# Minibinder substitutions against a MarR family regulator

The target is a DNA-binding MarR family transcriptional regulator from Microbacterium.

Target sequence: MLDRFTLIAKVLEEAAQIGRELTAGRSRPFGSHHLSRSQLEVLFVIAHAPEPISAGALAGALTVTPGAVTQLVAGLRELGLVEISTPGDDARVRAISLTADARAQVGTFEHDQVARLAPRFDGLRTSELRRLAELLAKRRG

Starting binder sequence: MSEFDRLYREAAEAAGDDYPTIRRYLDRVFDELERAAEDGDPEDAFRALFAAQVVAALFALVLRLDREERQ

Structure prediction before any mutation:
């Protein structure tokens, strides 16, 4: 039986290889828009937020000023990539989410990345893969 | 830039001082990912962040499993 340190090192080596494989791809969500790095960071945070996100939370996540977020969001809204809603009854409370088109583009990109990684899991049975997914989803104890 | 740094910092804080070997692997992998993003087209930022997020999640899993086994 492999010792614990050897197993940890193997997992970390696989994580490094996965990172290299993911960066080596050519897939680009939103490629037709020629977006800036900052715009793509905004879209990334919005896409992976568990619910529609406020401009303040977005500014905090990106460590930028609220004014910079407002301008980035306005540009992305103009491009049809984000939408703003007013949850509840206070019109001054605004939440930002992806439009259906932007969400579809993220979905296609992420599906593509999963397809690229799939061969690395060929040695696992479905039950083993399910267990790995459960372990990764286990955020709090 | 800032989201990349956030993902790194979360994983580095989880490792703390108790996991110096894991921390060195994390530093090396994130340096590699950041360099690939800087040398690449700015339009590749979404892909670079996706890679960083996956790597950070795997490191966090390894740290959690190791802490549980040591108890």
């Amino acid at each position: 039986m492999l010792d614990r340190f050897t197993l940890i090192a193997k997992v970390l080596e696989e994580a490094a290889q996965i990172g290299r494989e993911l960066t080596a791809g050519r897939s680009r969500p939103f490629g037709s828009h020629h977006l800036s790095r900052s715009q793509l960071e905004v879209l990334f945070v919005i896409a992976h937020a568990p619910e529609p996100i406020s401009a303040g939370a977005l500014a905090g996540a990106l460590t930028v000023t609220p004014g910079a977020v407002t301008q980035l969001v306005a540009g992305l809204r103009e491009l049809g990539l984000v939408e703003i809603s007013t949850p509840g009854d206070d019109a001054r409370v605004r939440a930002i989410s992806l439009t259906a088109d932007a969400r579809a583009q993220v979905g296609t990109f992420e599906h593509d990345q999963v397809a690229r990684l799939a061969p690395r899991f060929d040695g696992l049975r479905t039950s083993e893969l399910r267990r790995l997914a459960e372990l990764l989803a286990k955020r709090r104890g | 830039m800032s989201e990349f740094d956030r993902l790194y910092r979360e994983a580095a804080e989880a490792a703390g001082d108790d996991y110096p070997t894991i921390r060195r692997y994390l530093d090396r992998v994130f340096d590699e990912l950041e360099r690939a993003a800087e040398d690449g087209d700015p339009e590749d930022a979404f892909r670079a962040l996706f890679a960083a997020q996956v790597v950070a999640a795997l490191f966090a899993l390894v740290l959690r499993l190791d802490r549980e086994e040591r108890q």

Every structure and every effect on binding described here is computed, not measured.

## p.Glu38Leu

How does leucine at position 38, in the binder's second helix, compare with the reference (the best design so far, here the starting sequence)?

The predicted effect is negative, and the substitution is dropped. Glu38 only grazes target Arg37, whereas the backbones of binder Leu38 and Gly40 hydrogen-bond to it. However, binder Tyr25 and Leu33 lose contact with target Leu12 and Gly19, respectively, which may outweigh the new bonds.

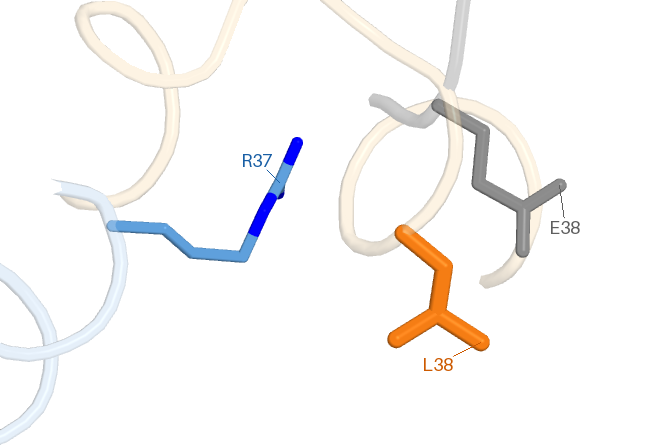
Close-up of p.Glu38Leu with target Arg37, showing the old side chain in gray, the new one in orange and the target in blue. Only one of the repeated predictions is pictured each time, with dashes for its possible hydrogen bonds; the discussion ignores those that don't recur across predictions.

## p.Arg47Val

What happens when valine replaces Arg47 in the binder's third helix?

This mutant gives a predicted loss and is set aside. The long arginine hydrogen-bonds to the target backbone at Thr23, Gly25 and Ser27. Valine touches target Arg28 and Phe109, but its short, nonpolar side chain cannot make those bonds, a likely cause of the loss. Binder Glu43 also gives up its salt bridge to target Arg28.

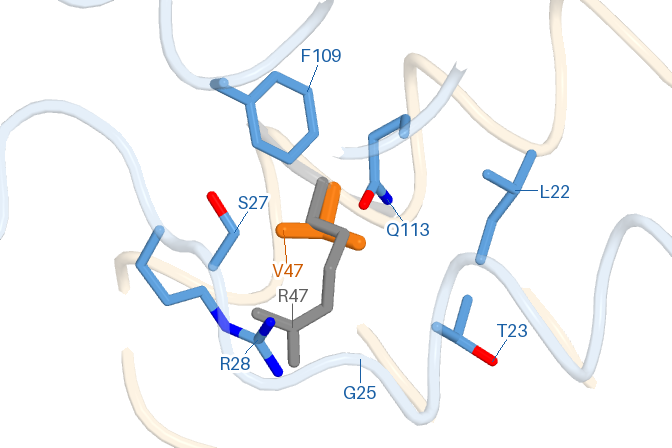
Position 47 in p.Arg47Val, with target Leu22, Thr23, Gly25, Ser27, Arg28 and Phe109.

## p.Glu3Ser + p.Phe46Asp + p.Arg47Ala + p.Ala51Gly

How does the binder fare with smaller residues at one first-helix and three third-helix positions?

The predicted loss is large, so none is kept. The mutant cannot be placed reliably on the target. In the reference, binder Phe46 sits among target Pro29, Phe30, Leu43, Phe44 and Phe109, greasy surroundings for an aspartate. The side-chain bonds of binder Arg47 are also removed, and blame cannot be assigned to any single change.

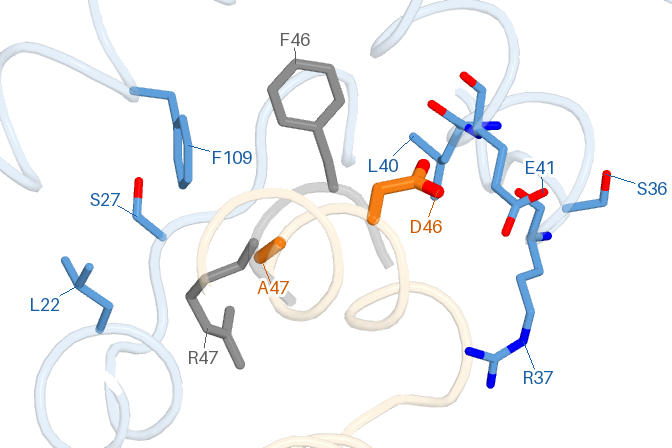
The p.Phe46Asp and p.Arg47Ala substitutions laid onto the reference pose, near target Leu22, Ser27, Leu40 and Phe109.

## p.Glu3Phe

What does an aromatic ring do at position 3, in the binder's first helix?

It brings a predicted loss, and the reference stands. Glu3 lies against target Glu41, Phe44 and Val45, while phenylalanine keeps only the latter pair. Far away, binder Arg64 and Asp66 lose hydrogen bonds to target Leu135 and Arg4, suggesting that the rigid ring shifts the whole binder.

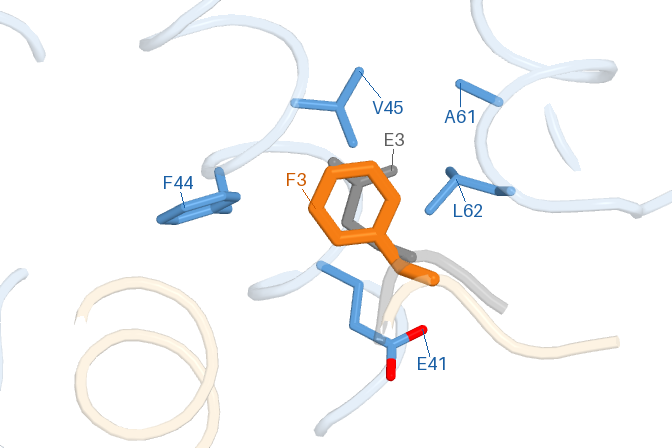
View of p.Glu3Phe beside target Glu41, Phe44 and Val45.

## p.Leu33Val

What follows from shortening Leu33, in the binder's second helix, to valine?

A large predicted loss follows, and leucine stays. Leu33 rests against target Gly19, whose lack of a side chain leaves room for a neighbor to fill. Valine merely brushes target Thr23, and binder Val62 loses target Ile8 and Val11. Shorter reach and valine's lower helix propensity may both contribute.

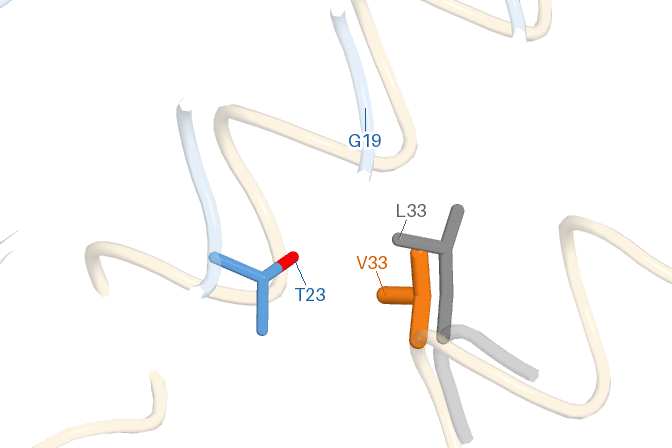
The p.Leu33Val site with target Gly19 and Thr23.

## p.Glu10Arg

What comes of reversing the charge at position 10, in the binder's first helix?

The predicted effect is positive, and this mutant becomes the reference. Neither side chain holds a steady contact with the target. Binder Arg6 now meets target Ala61, while binder Asp66 loses a backbone hydrogen bond to target Arg4. These contacts do not clearly explain the gain, which may be indirect.

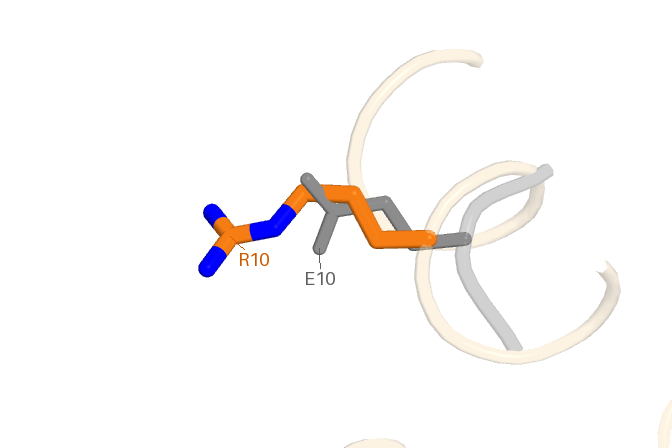
Close-up of p.Glu10Arg, with no target residue near enough to draw.

## p.Ser2Ala + p.Phe46Leu + p.Arg47Glu + p.Leu61Lys

How do these changes to the binder's first and third helices perform together?

They produce a large predicted loss and are discarded. No dependable pose emerges. Glutamate cannot donate hydrogen bonds to the target backbone as Arg47 does, and lysine brings a charge to where binder Leu61 meets target Leu135 and Leu136. Losing the hydroxyl of binder Ser2 or the ring of Phe46 could matter too.

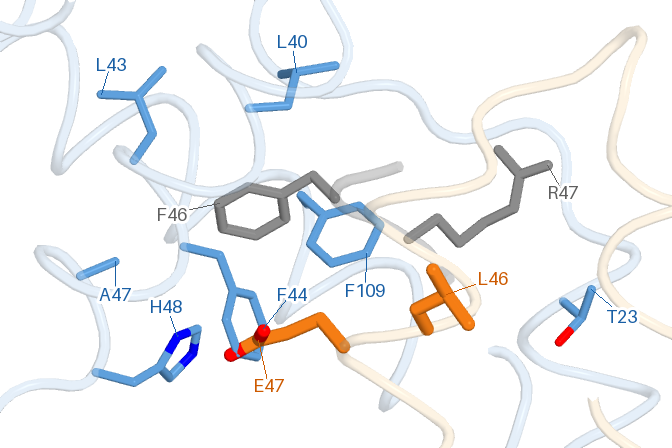
The p.Phe46Leu and p.Arg47Glu substitutions overlaid on the reference pose, with target Thr23, Leu43, Phe44 and Phe109.

## p.Ser2Pro + p.Tyr25Arg + p.Arg47Ser + p.Gln53Lys

What is the effect of these substitutions, spread across all three binder helices?

The predicted effect is negative, leaving the reference unchanged. Binder Arg25 makes a salt bridge to target Glu13 in place of tyrosine's contact with Leu12, and binder Lys53 stays against target Phe44 and His48. But binder Pro2 lacks serine's hydrogen bonds, and Ser47 retains only target Phe109. The missing Arg47 bonds are a plausible cause, though not an isolated one.

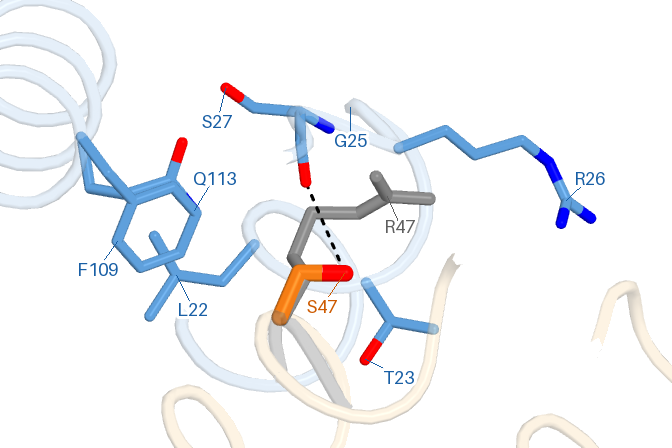
Detail of p.Arg47Ser with target Leu22, Thr23, Gly25, Ser27 and Phe109.

## p.Ser2Pro

What does proline do by itself at the start of the binder's first helix?

Alone, it causes a large predicted loss and is not adopted. Ser2 hydrogen-bonds to target Glu41 and the backbone of target Leu62. Proline, with neither a hydroxyl nor a backbone NH, simply leans on Leu62. Binder Glu3 also loses its backbone bond to target Glu41, so in this sequence the helix tip appears less well anchored.

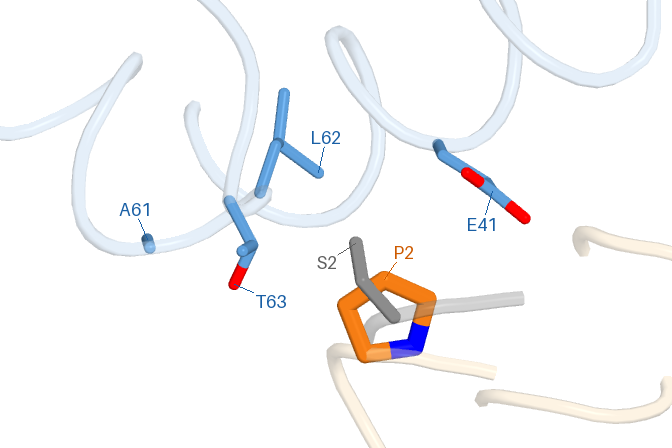
The p.Ser2Pro site with target Glu41, Ala61, Leu62 and Thr63.

## p.Phe4Gly + p.Pro42Ala + p.Leu49Tyr + p.Gln53Glu

How does a mutant altered in the first helix, a loop and the third helix compare?

The predicted effect is strongly negative, and the reference is retained. The mutant's placement is too uncertain to show contacts. Previously, binder Phe4 skims target Glu41, Pro42 meets target Arg37, and binder Leu49 and Gln53 flank target Phe44. Tyrosine might crowd that surface, or glycine might weaken the first helix, but their effects cannot be separated.

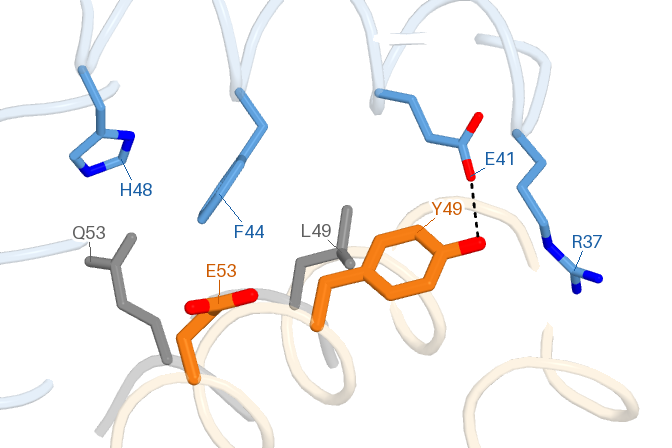
View of p.Leu49Tyr and p.Gln53Glu with target Arg37, Glu41, Phe44 and His48.

## p.Asp66Glu

What does one extra methylene do at position 66, late in the binder's third helix?

It yields a predicted gain and is carried into the new reference. In the preceding reference, Asp66 touches only target Ile8. Glutamate keeps that contact and forms a salt bridge with target Arg4, probably helped by its longer reach. The gain comes even though binder Phe59 and Val62 lose contact with target Ala15 and Ile8, respectively.

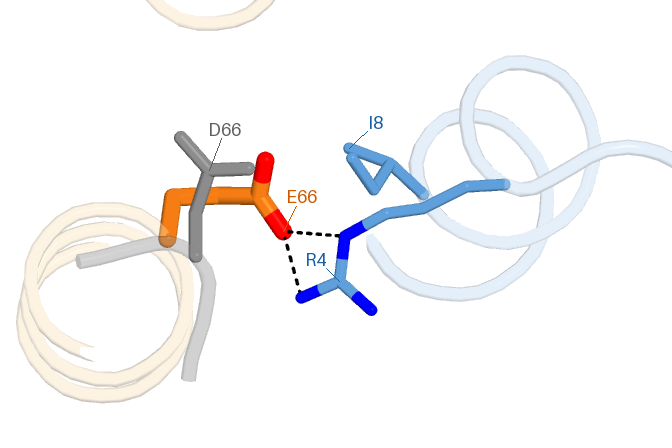
Close-up of p.Asp66Glu with target Arg4 and Ile8.

## p.Ala45Ile + p.Ala51Ile + p.Val54Tyr + p.Glu66Val

What happens with more hydrophobic or bulkier residues along the binder's third helix?

The outcome is a large predicted loss, and all are dropped. The mutant has no trustworthy pose. In the reference, binder Ala45 fits against target Arg37 and Leu40, and binder Ala51 and Val54 against target Leu22. Larger side chains may not fit there, and valine also removes the charge that pairs with target Arg4.

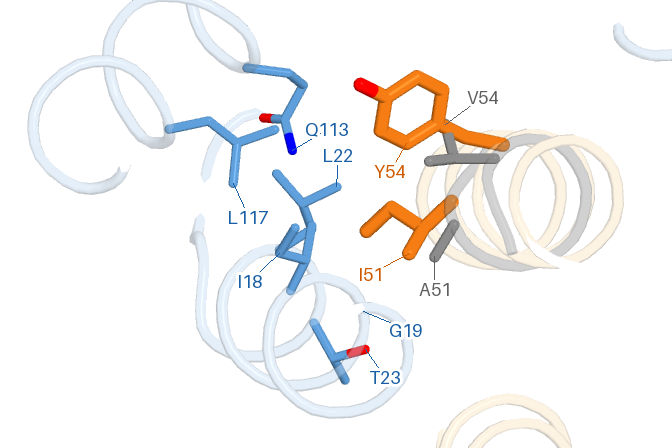
The p.Ala51Ile and p.Val54Tyr sites with target Ile18, Gly19, Leu22 and Thr23.

## p.Ala51His

How does histidine behave at binder position 51, in the third helix?

Its predicted effect is strongly negative, so alanine remains. Alanine's methyl group sits against target Leu22, whereas the histidine mutant finds no convincing position on the target. This single substitution suggests there is too little room for a bulky, polar ring.

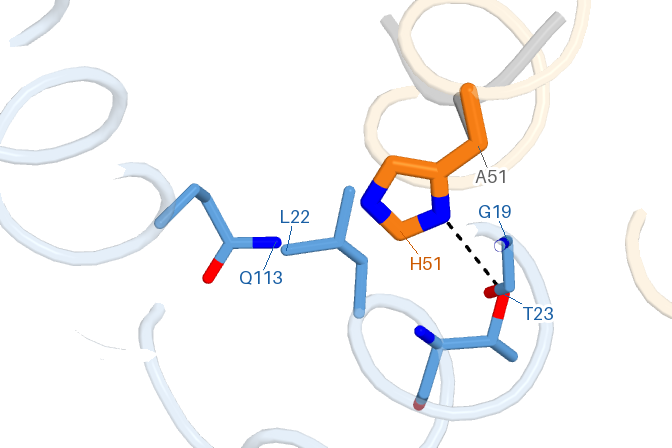
Detail of p.Ala51His with target Gly19, Leu22, Thr23 and Gln113.

## p.Asp41Tyr + p.Pro42Thr + p.Asp44Asn + p.Phe46Ala

What results from changing the loop before the binder's third helix together with position 46?

A large predicted loss results, and the mutant is not kept. Binder Asp41 and Asp44 form salt bridges with target Arg28, but their neutral replacements make no lasting contact. Binder Thr42 trades proline's contact with target Arg37 for a hydrogen bond to the target's Leu35 backbone. Binder Ala46 no longer reaches target Phe30, Leu43, His48 or Val106. Lost charge pairing and an underfilled pocket may both contribute.

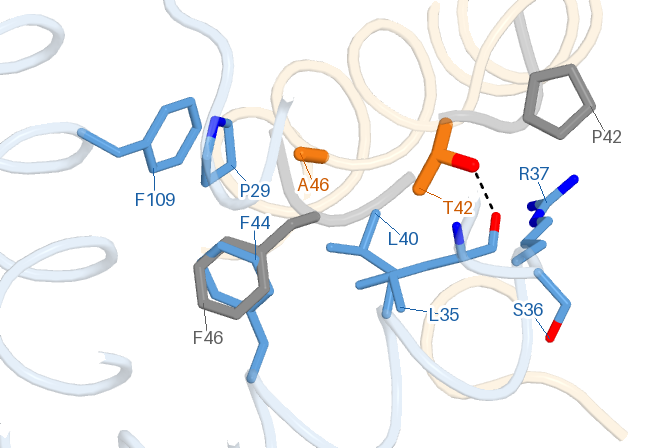
View of p.Phe46Ala and p.Pro42Thr with target Pro29, Leu35, Arg37, Phe44 and Phe109.

## p.Phe59Tyr

What does adding a hydroxyl to Phe59, in the binder's third helix, do?

The predicted effect is neutral, so the reference keeps phenylalanine. Tyrosine preserves the ring's contact with target Leu12, hydrogen-bonds to that residue's backbone and touches target Ala15. The new bond may only repay the cost of taking the hydroxyl out of water.

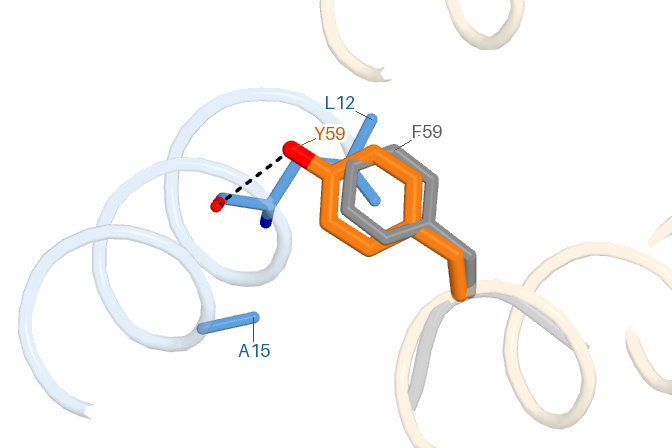
The p.Phe59Tyr site with target Leu12 and Ala15.

## p.Glu3Phe

How does phenylalanine at position 3 fare now that the binder carries Arg10 and Glu66?

This time the predicted loss is large, and Glu3 stays. The ring again touches target Phe44 and Val45 but loses Glu41, including a hydrogen bond from the binder's backbone. Binder Pro42 also parts from target Arg37. In both backgrounds, extra hydrophobicity seems a poor trade for glutamate's fit.

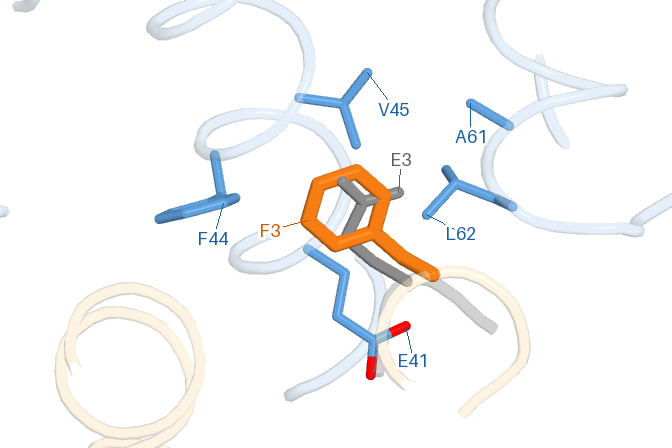
Close-up of p.Glu3Phe with target Glu41, Phe44, Val45 and Leu62.

## p.Val54Thr

What if threonine replaces Val54 in the binder's third helix?

There is essentially no predicted change, and valine is retained. Both residues lie against target Leu22. They have nearly the same branched shape, which suggests that modest polarity is tolerated here when size is preserved.

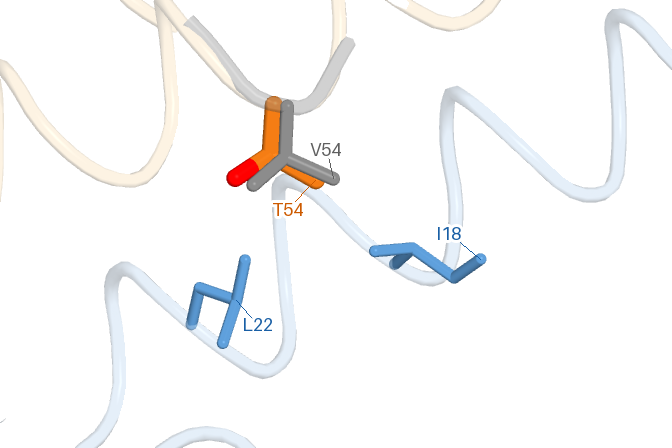
Detail of p.Val54Thr with target Ile18 and Leu22.

## p.Ala57Glu

What does a negative charge do at position 57 of the binder's third helix?

Predicted binding is about the same, and the substitution is not carried forward. Alanine hardly reaches target Leu136, and glutamate finds no stable partner, as expected at the edge of an interface. Binder Arg64 loses its bond to the target's Leu135 backbone while binder Phe59 regains target Ala15, with little net effect.

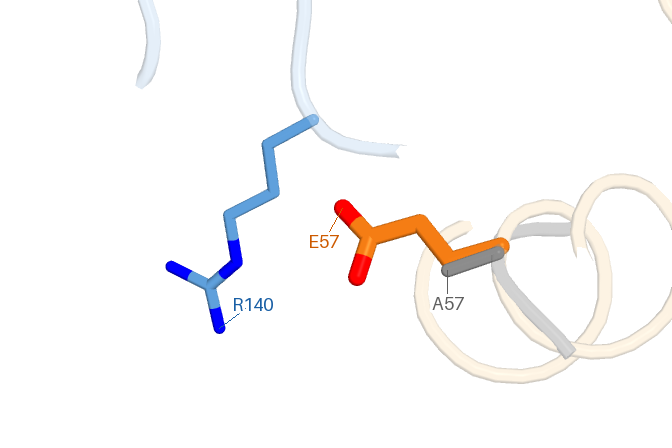
The p.Ala57Glu site with target Arg140.

## p.Ser2Pro + p.Thr21Asp + p.Tyr25Arg + p.Phe50Tyr

How does this combination, touching each of the binder's helices, perform?

It delivers a predicted gain and becomes the reference. Binder Pro2 keeps contact with target Leu62 without serine's hydrogen bonds. In the second helix, Asp21 meets target Phe5 as threonine did, and Arg25 keeps target Ala9 and Leu12 but not Glu13. Binder Tyr50 preserves phenylalanine's contacts with target Leu22, Phe109, Glu110 and Gln113.

Elsewhere, binder Ile22 and Phe59 pick up target Ile8 and Ala15, hinting at a closer fit. No single substitution can take the credit. Since proline alone gave a large predicted loss in an earlier background, its effect may depend on the surrounding sequence.

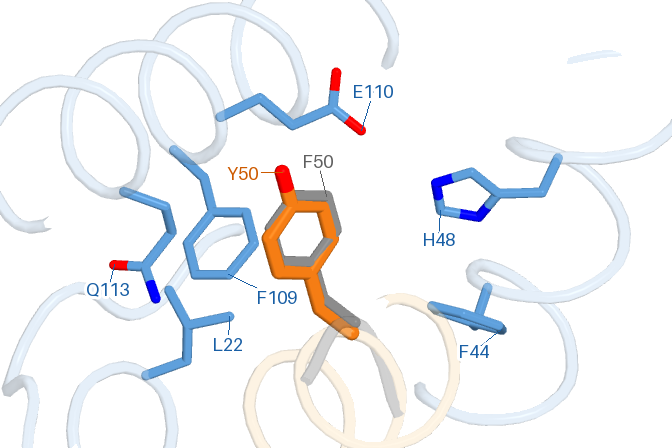
Close-up of p.Phe50Tyr with target Leu22, Phe109, Glu110 and Gln113.

## The resulting design

The best design carries p.Ser2Pro + p.Glu10Arg + p.Thr21Asp + p.Tyr25Arg + p.Phe50Tyr + p.Asp66Glu. It shows a large predicted gain over the start, with a confidently modelled interface.

Final binder sequence: MPEFDRLYRRAAEAAGDDYPDIRRRLDRVFDELERAAEDGDPEDAFRALYAAQVVAALFALVLRLEREERQ

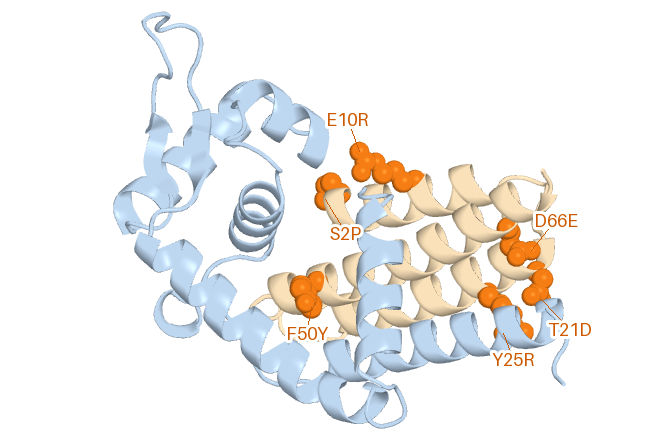
The whole final complex, with the target in pale blue, the binder in pale orange and side chains that differ from the start as orange spheres.

## What this target wants from a binder

The predictions favor a third helix that fills the target's hydrophobic surfaces. In the best design, binder Phe46 and Tyr50 supply aromatic rings around target Phe109, while binder Phe59 and Val62 cover target Leu12. Every mutant replacing Phe46 shows a large predicted loss, although each has other changes too. Beside target Leu22, the models favor alanine at binder position 51 and accept valine or threonine at 54. Leucine is preferred to valine at binder position 33, opposite target Gly19.

Among polar residues, the predictions favor binder Arg47 for bonding to the target backbone from Thr23 to Ser27, and binder Glu66 for pairing with target Arg4. Acidic residues at binder positions 41, 43 and 44 complement target Arg28. Arginine is also favored at binder position 10, despite making no steady contact.

The computed results argue against shortening binder Arg47, adding bulk at position 51, putting phenylalanine at position 3 or introducing Pro2 on its own. They also show that a new hydrogen bond need not bring a predicted gain, so each substitution is best weighed against the whole interface.